The target was prophage pi2 protein 38, from Eubacteriales.

Target sequence: MTQIELCNQLKTIGYPVAYHHFTTSPDPPYIVYIRTTDDNISSDYKVHGKFKNYQVELYTVKKDLEAERKIEEILNTIDPEYKTFEEYIQSEQMYQVVYQIKVIERR

Starting minibinder: MKKRFEKGDRYLQVTYDPEKDIGRILYRPAGGAISSLIANSLEELERDFEEYKPYIKEEELKEVEIN

The predicted pose of the binder on its target:
């Protein structure tokens, strides 16, 4: 799965999506995703690609289980072992749910 | 550990919780919305911060004391 394919799948949810950050201020819910440091696979293994690591963030004003479900349905098809972090950001008055995924990208 | 850089409503904040081994960068550019990056080690956080340093310069952020 490519970065463009990930972006397109996230956009199907219907919320604003940006890579890395927004330069405008969309109304929540909104989604931000970013490619993080790659994991290199050992050269001693016959592996058909390398991992691309992404972080997907959901911002909502109130805890929004339906928004989370929509994202998680997509992520379950990509990396069902994704890690989740959640925080309420007081200064922004928003919930942030962060998903960390590992994606195998074939050559 | 906590570092904060700001100018008006723009900011970049770096935190690390050694008990959980979790780092976090929060970033709000001029006119934009908050985003973040979570690191799962201090080493990863340091690498992530190096990639954010250009935004500190571009947004003209200045480090502030955290009380």
């Amino acid at each position: 799965m490519t970065q463009i394919e990930l972006c397109n799948q996230l956009k199907t949810i219907g919320y604003p999506v940006a890579y890395h950050h927004f330069t405008t201020s969309p109304d929540p819910p909104y989604i931000v995703y970013i490619r993080t440091t790659d994991d290199n696979i050992s050269s001693d293994y016959k592996v058909h690609g390398k991992f691309k690591n992404y972080q997907v963030e959901l911002y909502t004003v109130k805890k929004d289980l339906e928004a989370e479900r929509k994202i998680e349905e997509i992520l379950n098809t990509i990396d069902p072992e994704y890690k989740t972090f959640e925080e309420y950001i007081q200064s922004e008055q928003m919930y942030q749910v962060v998903y960390q995924i590992k994606v195998i990208e074939r050559r | 550990m906590k570092k904060r850089f700001e100018k008006g409503d723009r900011y970049l904040q770096v935190t690390y919780d050694p008990e959980k081994d979790i780092g976090r960068i929060l970033y709000r550019p001029a006119g934009g919305a908050i985003s973040s990056l979570i690191a799962n080690s201090l080493e990863e956080l340091e690498r992530d911060f190096e990639e954010y340093k250009p935004y500190i310069k571009e947004e003209e952020l200045k480090e502030v004391e955290i009380n």

Every structure and binding outcome here was computed, and none came from an experiment.

The first mutant put asparagine in place of the binder's Ile38 and aspartate in place of Glu51. Ile38, on strand 4, had rested against target Phe85 and Val98 and made a backbone hydrogen bond to Gln55, while Glu51, on the helix, had no lasting contact. Predicted binding was improved, and this mutant became the reference, the design on which further changes were built and judged. Asn38 kept the backbone bond but lost the packing, and binder Arg24 settled against target Phe85. These contacts did not clearly explain the gain.

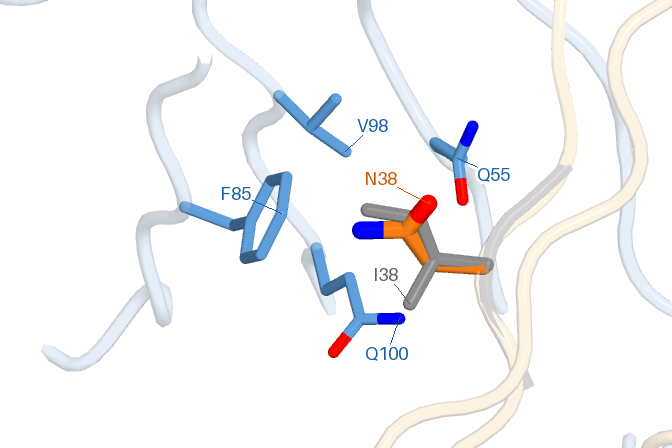
Asparagine in place of Ile38 near target Gln55, Phe85 and Val98, with the old side chain gray, the new one orange and target residues blue. The close-ups each come from a single predicted structure, whose polar contacts are dashed; the text follows the consensus of the predictions, so the two can differ.

Next came leucine in place of Arg24, tryptophan in place of Ile34 and glutamine in place of Tyr55. Arg24 had formed a salt bridge with target Glu87, bonded to Gln96 and touched Phe85. Ile34, in a loop, had nestled among target Tyr59, Ile89 and Glu92, and Tyr55 had lain against target His20 and His21. The combination was predicted to be severely damaging. No reliable bound arrangement emerged, perhaps because the salt bridge was gone or tryptophan was too bulky.

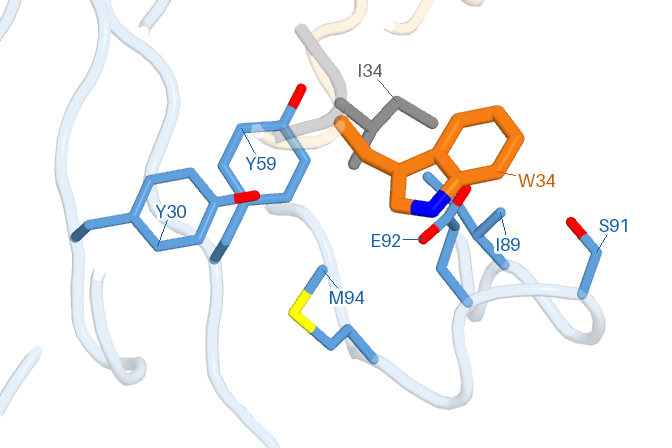
Tryptophan in place of Ile34, overlaid on the reference pose, near target Tyr59, Ile89 and Glu92.

Another mutant carried lysine in place of both Arg24 and Ile34, with tyrosine in place of Glu44. This altered the partner of target Glu87, the loop residue beside target Tyr59 and Ile89, and a helix position without steady contacts. It was predicted to bind far more weakly, and its placement on the target was uncertain. Putting a charge into the largely hydrophobic surroundings of position 34 was a plausible cause.

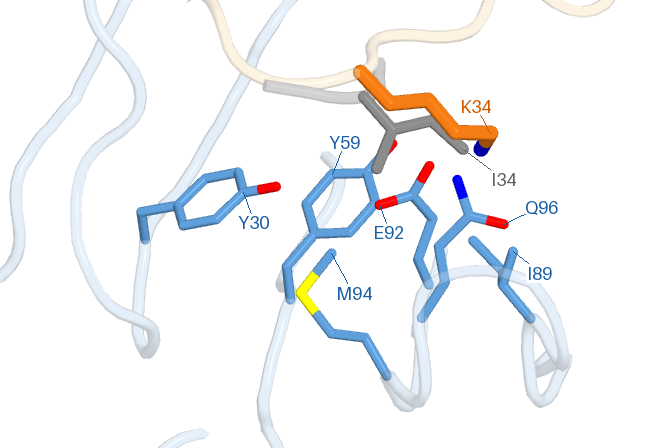
Lysine in place of Ile34, with target Tyr59, Ile89 and Met94.

Lysine in place of Arg28, phenylalanine in place of Pro29 and aspartate in place of Ser35 were tried together. Arg28 had paired with target Glu92, and Pro29 had grazed target His21 and Phe22. Ser35 had hydrogen-bonded to the backbone of target His20 while tucked against His21 and Val32. The predicted effect was strongly negative. With no dependable complex to inspect, the reason stayed open, though a carboxylate may have suited serine's snug site poorly, and losing proline may have loosened the loop.

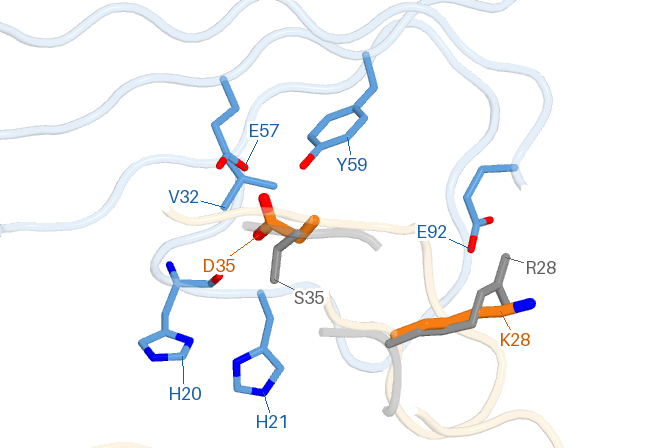
Aspartate in place of Ser35 and lysine in place of Arg28, with target His20, His21, Val32 and Glu92.

The following mutant had leucine in place of Tyr27, isoleucine in place of Asn38 and lysine in place of Arg47. Tyr27 had leaned on target His21, the Asn38 backbone had bonded to target Gln55, and Arg47 had no regular partner. These changes were expected to hurt considerably. Leu27 still reached target His21 and Ile38 met target Gln55 and Val98, but binder Tyr55 lost both target histidines and Arg24 left target Phe85. The ring at position 27 may have helped organize the packing around those histidines.

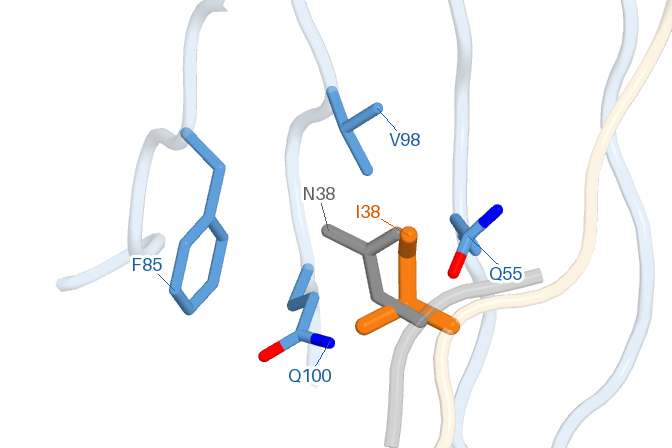
Isoleucine in place of Asn38, beside target Gln55, Phe85 and Val98.

Phenylalanine in place of Tyr27 was then combined with aspartate in place of Gly32 and glutamate in place of Asp51. Besides the Tyr27 contact with target His21, Gly32 had skimmed the target loop from Phe22 to Ser25, whereas Asp51 had held nothing steadily. Predicted binding was sharply reduced. Phe27 only brushed target His20, Asp32 pressed on target Thr23, and binder Ala33 lost its backbone hydrogen bond to target Thr24. Giving glycine a side chain possibly disturbed the pairing of the two loops.

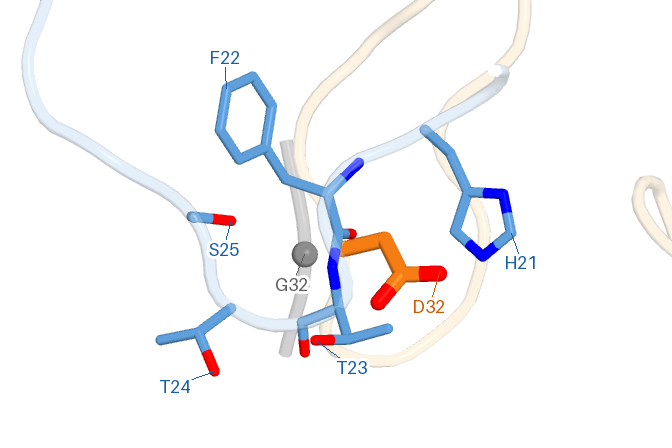
Aspartate in place of Gly32, alongside target Phe22, Thr23, Thr24 and Ser25.

A further mutant brought glutamate in place of Tyr11, serine in place of Ala33 and methionine in place of Asn38. Tyr11 had hydrogen-bonded to target Glu92, Ala33 had joined target Thr24 backbone to backbone and touched Tyr30, and Asn38 had bonded to target Gln55. The set was predicted to be highly damaging, and it yielded no trustworthy binding geometry. Repulsion between the new glutamate and target Glu92 could have contributed, as could a polar hydroxyl against target Tyr30.

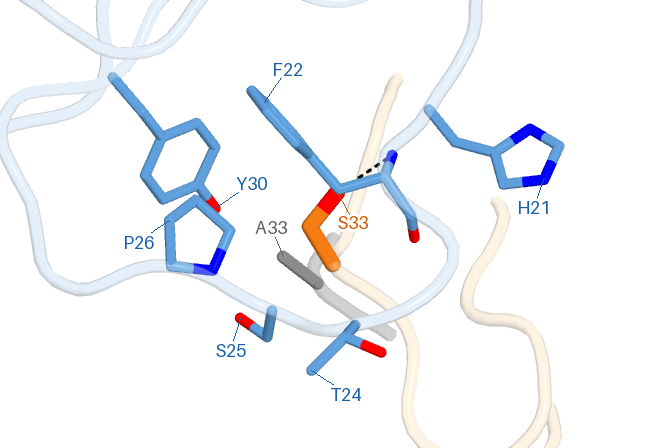
Serine in place of Ala33, with target Thr24, Pro26 and Tyr30.

Serine in place of Asn38 and glycine in place of Tyr55 changed the residues facing target Gln55 and the target histidine pair, respectively. This mutant was predicted to bind more weakly. Ser38 added a hydrogen bond to target Gln55 and touched Phe85, but Gly55 made no stable contact. Binder Ile22 also lost target Phe85, and binder Asn40 lost target Gln100. Removing an aromatic ring and placing flexible glycine in a helix probably outweighed the new bond.

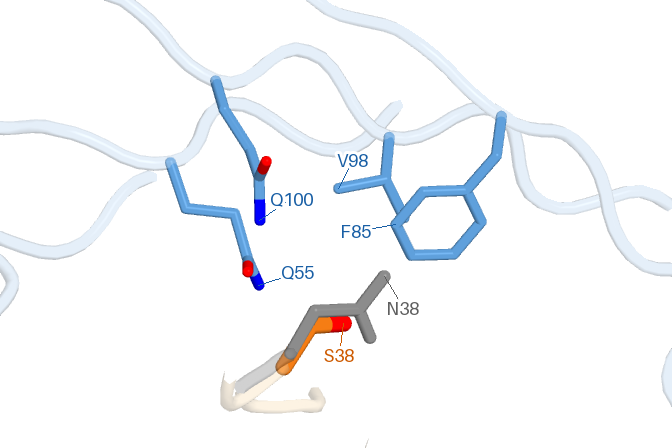
Serine in place of Asn38, with target Gln55, Phe85 and Gln100.

The next pair was valine in place of Leu26 and isoleucine in place of Ala33. Leu26 had only just reached target Ile89, while Ala33 had held target Thr24 through its backbone and sat against Tyr30. A large negative effect was predicted, and the binder could not be positioned with confidence. A branched side chain at position 33 may have been too big to let the backbones meet.

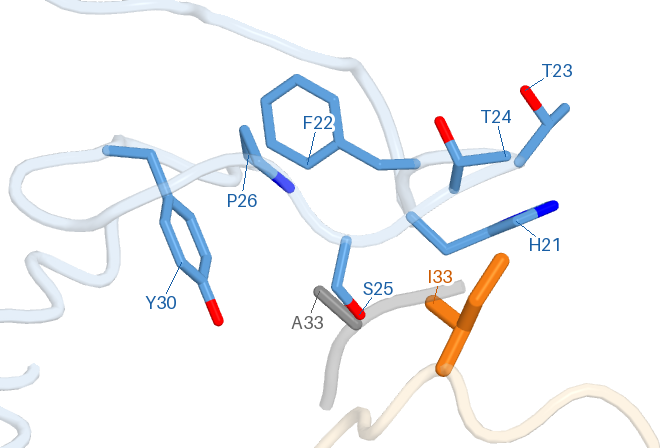
Isoleucine in place of Ala33, near target Thr24, Pro26 and Tyr30.

Lysine in place of Ile22 accompanied phenylalanine in place of Ile34. Ile22 had covered target Phe85, and Ile34 had filled the space by target Tyr59, Ile89 and Glu92, its backbone bonded to Tyr30. The pair was expected to hurt badly. No convincing complex was modelled. Either change could have been responsible, since one put a charge on a hydrophobic contact and the other put a rigid ring where an aliphatic chain had fitted.

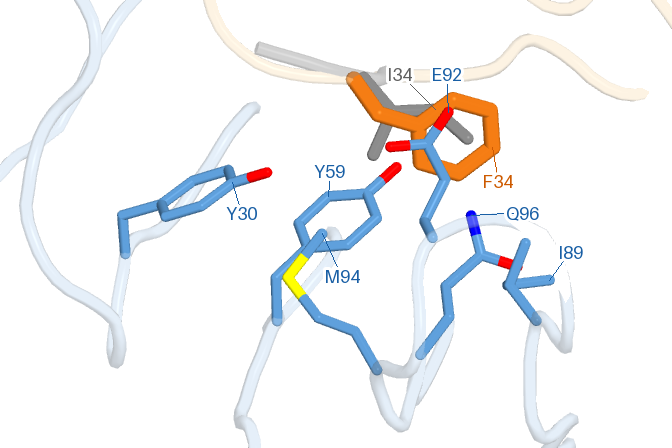
Phenylalanine in place of Ile34, among target Tyr30, Tyr59, Ile89 and Glu92.

Methionine in place of Tyr11, histidine in place of Tyr27 and isoleucine in place of Arg47 followed. The tyrosines had engaged target Glu92 and His21, respectively, and Arg47 had lacked a consistent contact. Predicted binding was reduced. Met11 merely grazed target Glu92, and neither His27 nor Ile47 held the target. Binder Tyr52 and Tyr55 also lost target His20, and Asn40 lost target Gln100. The missing hydroxyl at position 11 and thinner packing around the target histidines were likely contributors.

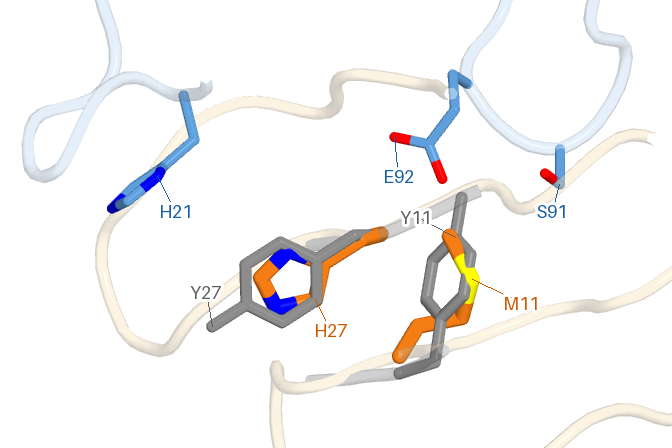
Methionine in place of Tyr11 and histidine in place of Tyr27, with target His21 and Glu92.

Another combination placed lysine in place of Arg24, glycine in place of Ser36 and phenylalanine in place of Tyr55. Arg24 had contacted target Phe85, Glu87 and Gln96, and Tyr55 the target histidines. Ser36 had bonded to target Gln55, Glu57 and Tyr59 through its backbone, and to Glu57 and Gln96 through its hydroxyl. The mutant was predicted to bind more tightly and became the reference, with all three changes carried forward.

Lys24 preserved the links to target Glu87 and Gln96, Phe55 stayed on both histidines, and Gly36 retained backbone bonds to target Glu57 and Tyr59. Binder Tyr11 and Leu26 gained packing against target Glu92 and Ile89, respectively, and the Asn38 backbone reached target Gln100. Glycine may have let the strand settle closer despite the lost hydrogen bonds, although no change was tested alone.

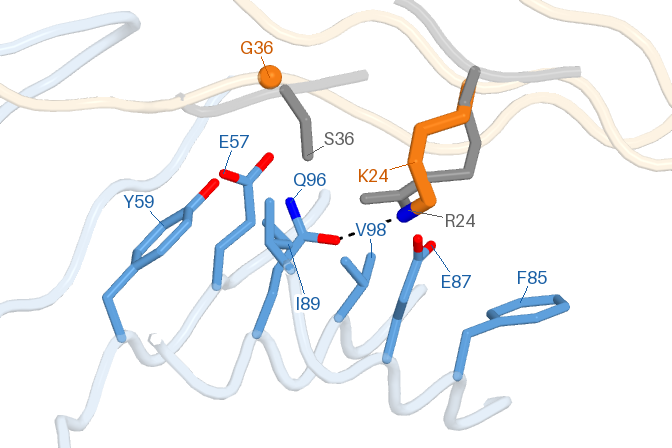
Glycine in place of Ser36 and lysine in place of Arg24, with target Glu57, Tyr59, Glu87 and Gln96.

Onto this reference went asparagine in place of Ser35 and serine in place of Leu37. Ser35 had bonded to the target His20 backbone beside His21 and Val32, and Leu37 had lightly touched target Ile34, Thr36, Gln55 and Glu57. The changes were predicted to be very damaging, leaving no well-defined binding mode. As with aspartate earlier, a larger residue may not have fitted at position 35, though the loss of leucine could also have mattered.

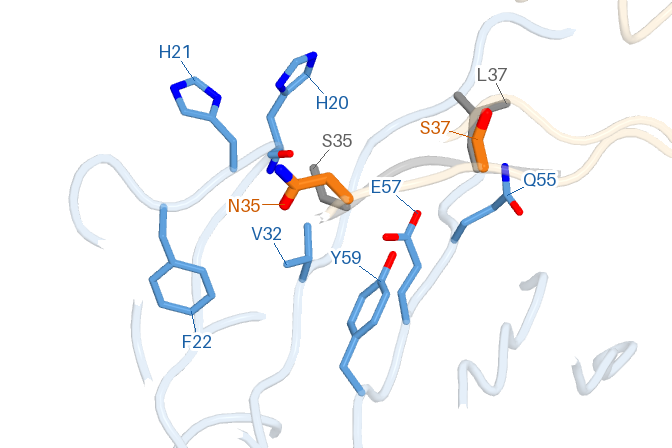
Asparagine in place of Ser35 and serine in place of Leu37, with target His20, His21, Val32 and Gln55.

Lysine in place of Arg28 returned, now with leucine in place of Ile34 and valine in place of Asn38. Arg28 had formed a salt bridge with target Glu92, and Ile34 had sat among target Tyr59, Ile89 and Glu92. Asn38 by then lay against target Phe85 and Val98, with backbone bonds to Gln55 and Gln100. The trio was predicted to be advantageous and was kept as the new reference.

All those contacts survived, while Lys28 added packing against target Glu92 and Leu34 extended to target Met94. Leucine plausibly filled the hydrophobic site better, without the bulk of a ring or the charge of lysine, but its share of the gain could not be separated.

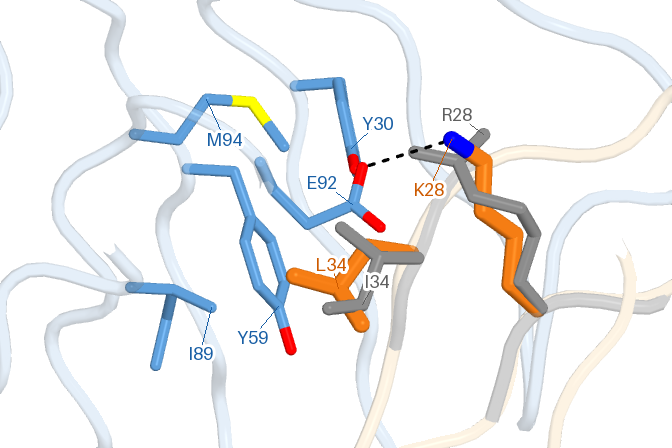
Leucine in place of Ile34 and lysine in place of Arg28, with target Tyr59, Ile89, Glu92 and Met94.

Arginine in place of Lys24 was paired with aspartate in place of Pro29. Lys24 had engaged target Glu87 and Gln96, and Pro29 had made glancing contact with target His21 and Phe22. Predicted binding was greatly reduced. Yet Arg24 reproduced lysine's contacts, Asp29 remained at the fringe, and binder Asp48 gained a hydrogen bond to target Thr37. The contacts did not account for the drop, which might have reflected a loop no longer stiffened by proline.

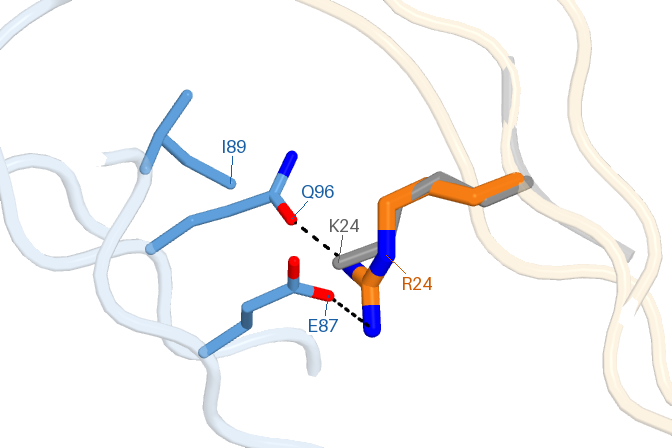
Arginine in place of Lys24, beside target Glu87, Ile89 and Gln96.

Isoleucine in place of Val38 came with serine in place of Asp48. Val38 had rested on target Phe85 and Val98 and bonded through its backbone to Gln55 and Gln100, while Asp48 had scarcely reached target Thr36 and Thr37. Predicted binding was essentially unchanged, so the reference stayed. Ile38 matched valine's contacts, Ser48 had no steady partner, and binder Arg47 lost its contact with target Thr37. Position 38 apparently had room for an extra carbon.

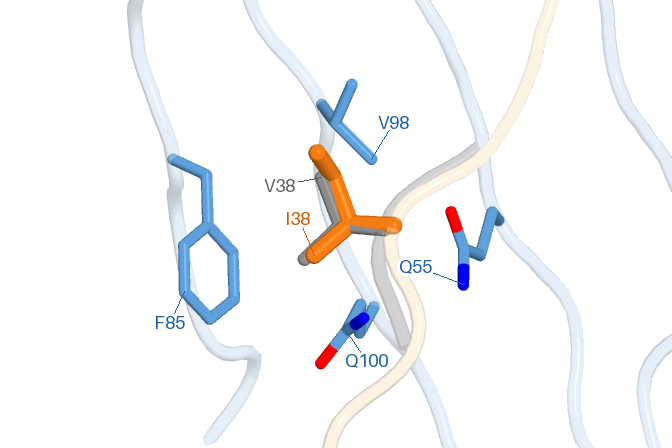
Isoleucine in place of Val38, with target Gln55, Phe85, Val98 and Gln100.

The best design overall was predicted to bind far more tightly than the start, with a confidently modelled interface. It differed by Lys24, Lys28, Leu34, Gly36, Val38, Asp51 and Phe55.

Final sequence: MKKRFEKGDRYLQVTYDPEKDIGKILYKPAGGALSGLVANSLEELERDFEDYKPFIKEEELKEVEIN

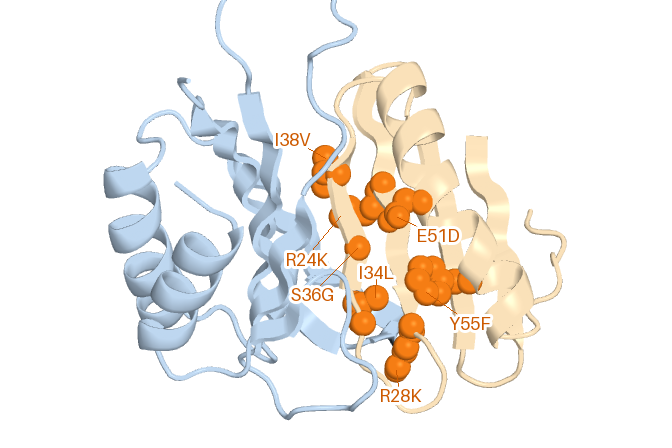
The whole final complex, with the target pale blue, the binder pale orange and side chains that differ from the start as orange spheres.

The predictions favored a binder whose loop and fourth strand lay close enough to the target for backbone hydrogen bonds from Gly31, Ala33, Leu34, Gly36 and Val38. That went with small residues at positions 32, 33, 35 and 36, and an aliphatic side chain at 34 against target Tyr59, Ile89 and Met94. Position 38 was more permissive, accepting valine or isoleucine over target Phe85 and Val98, and asparagine in earlier references.

Around this core, the models favored positive charges at binder positions 24 and 28, facing target Glu87 and Glu92, along with Tyr11 bonded to target Glu92 and hydrophobic Ile22 and Leu26 on target Phe85 and Ile89. Target His20 and His21 were best served by binder Tyr27 and aromatic rings at 52 and 55, with Asp51 bonding to His20 in the final model. Because changes always came in groups, the warnings were inferences: the predictions argued against rings or charge at 34, larger residues at 32, 33 or 35, replacing Pro29, and stripping away the aromatic residues around the target histidines.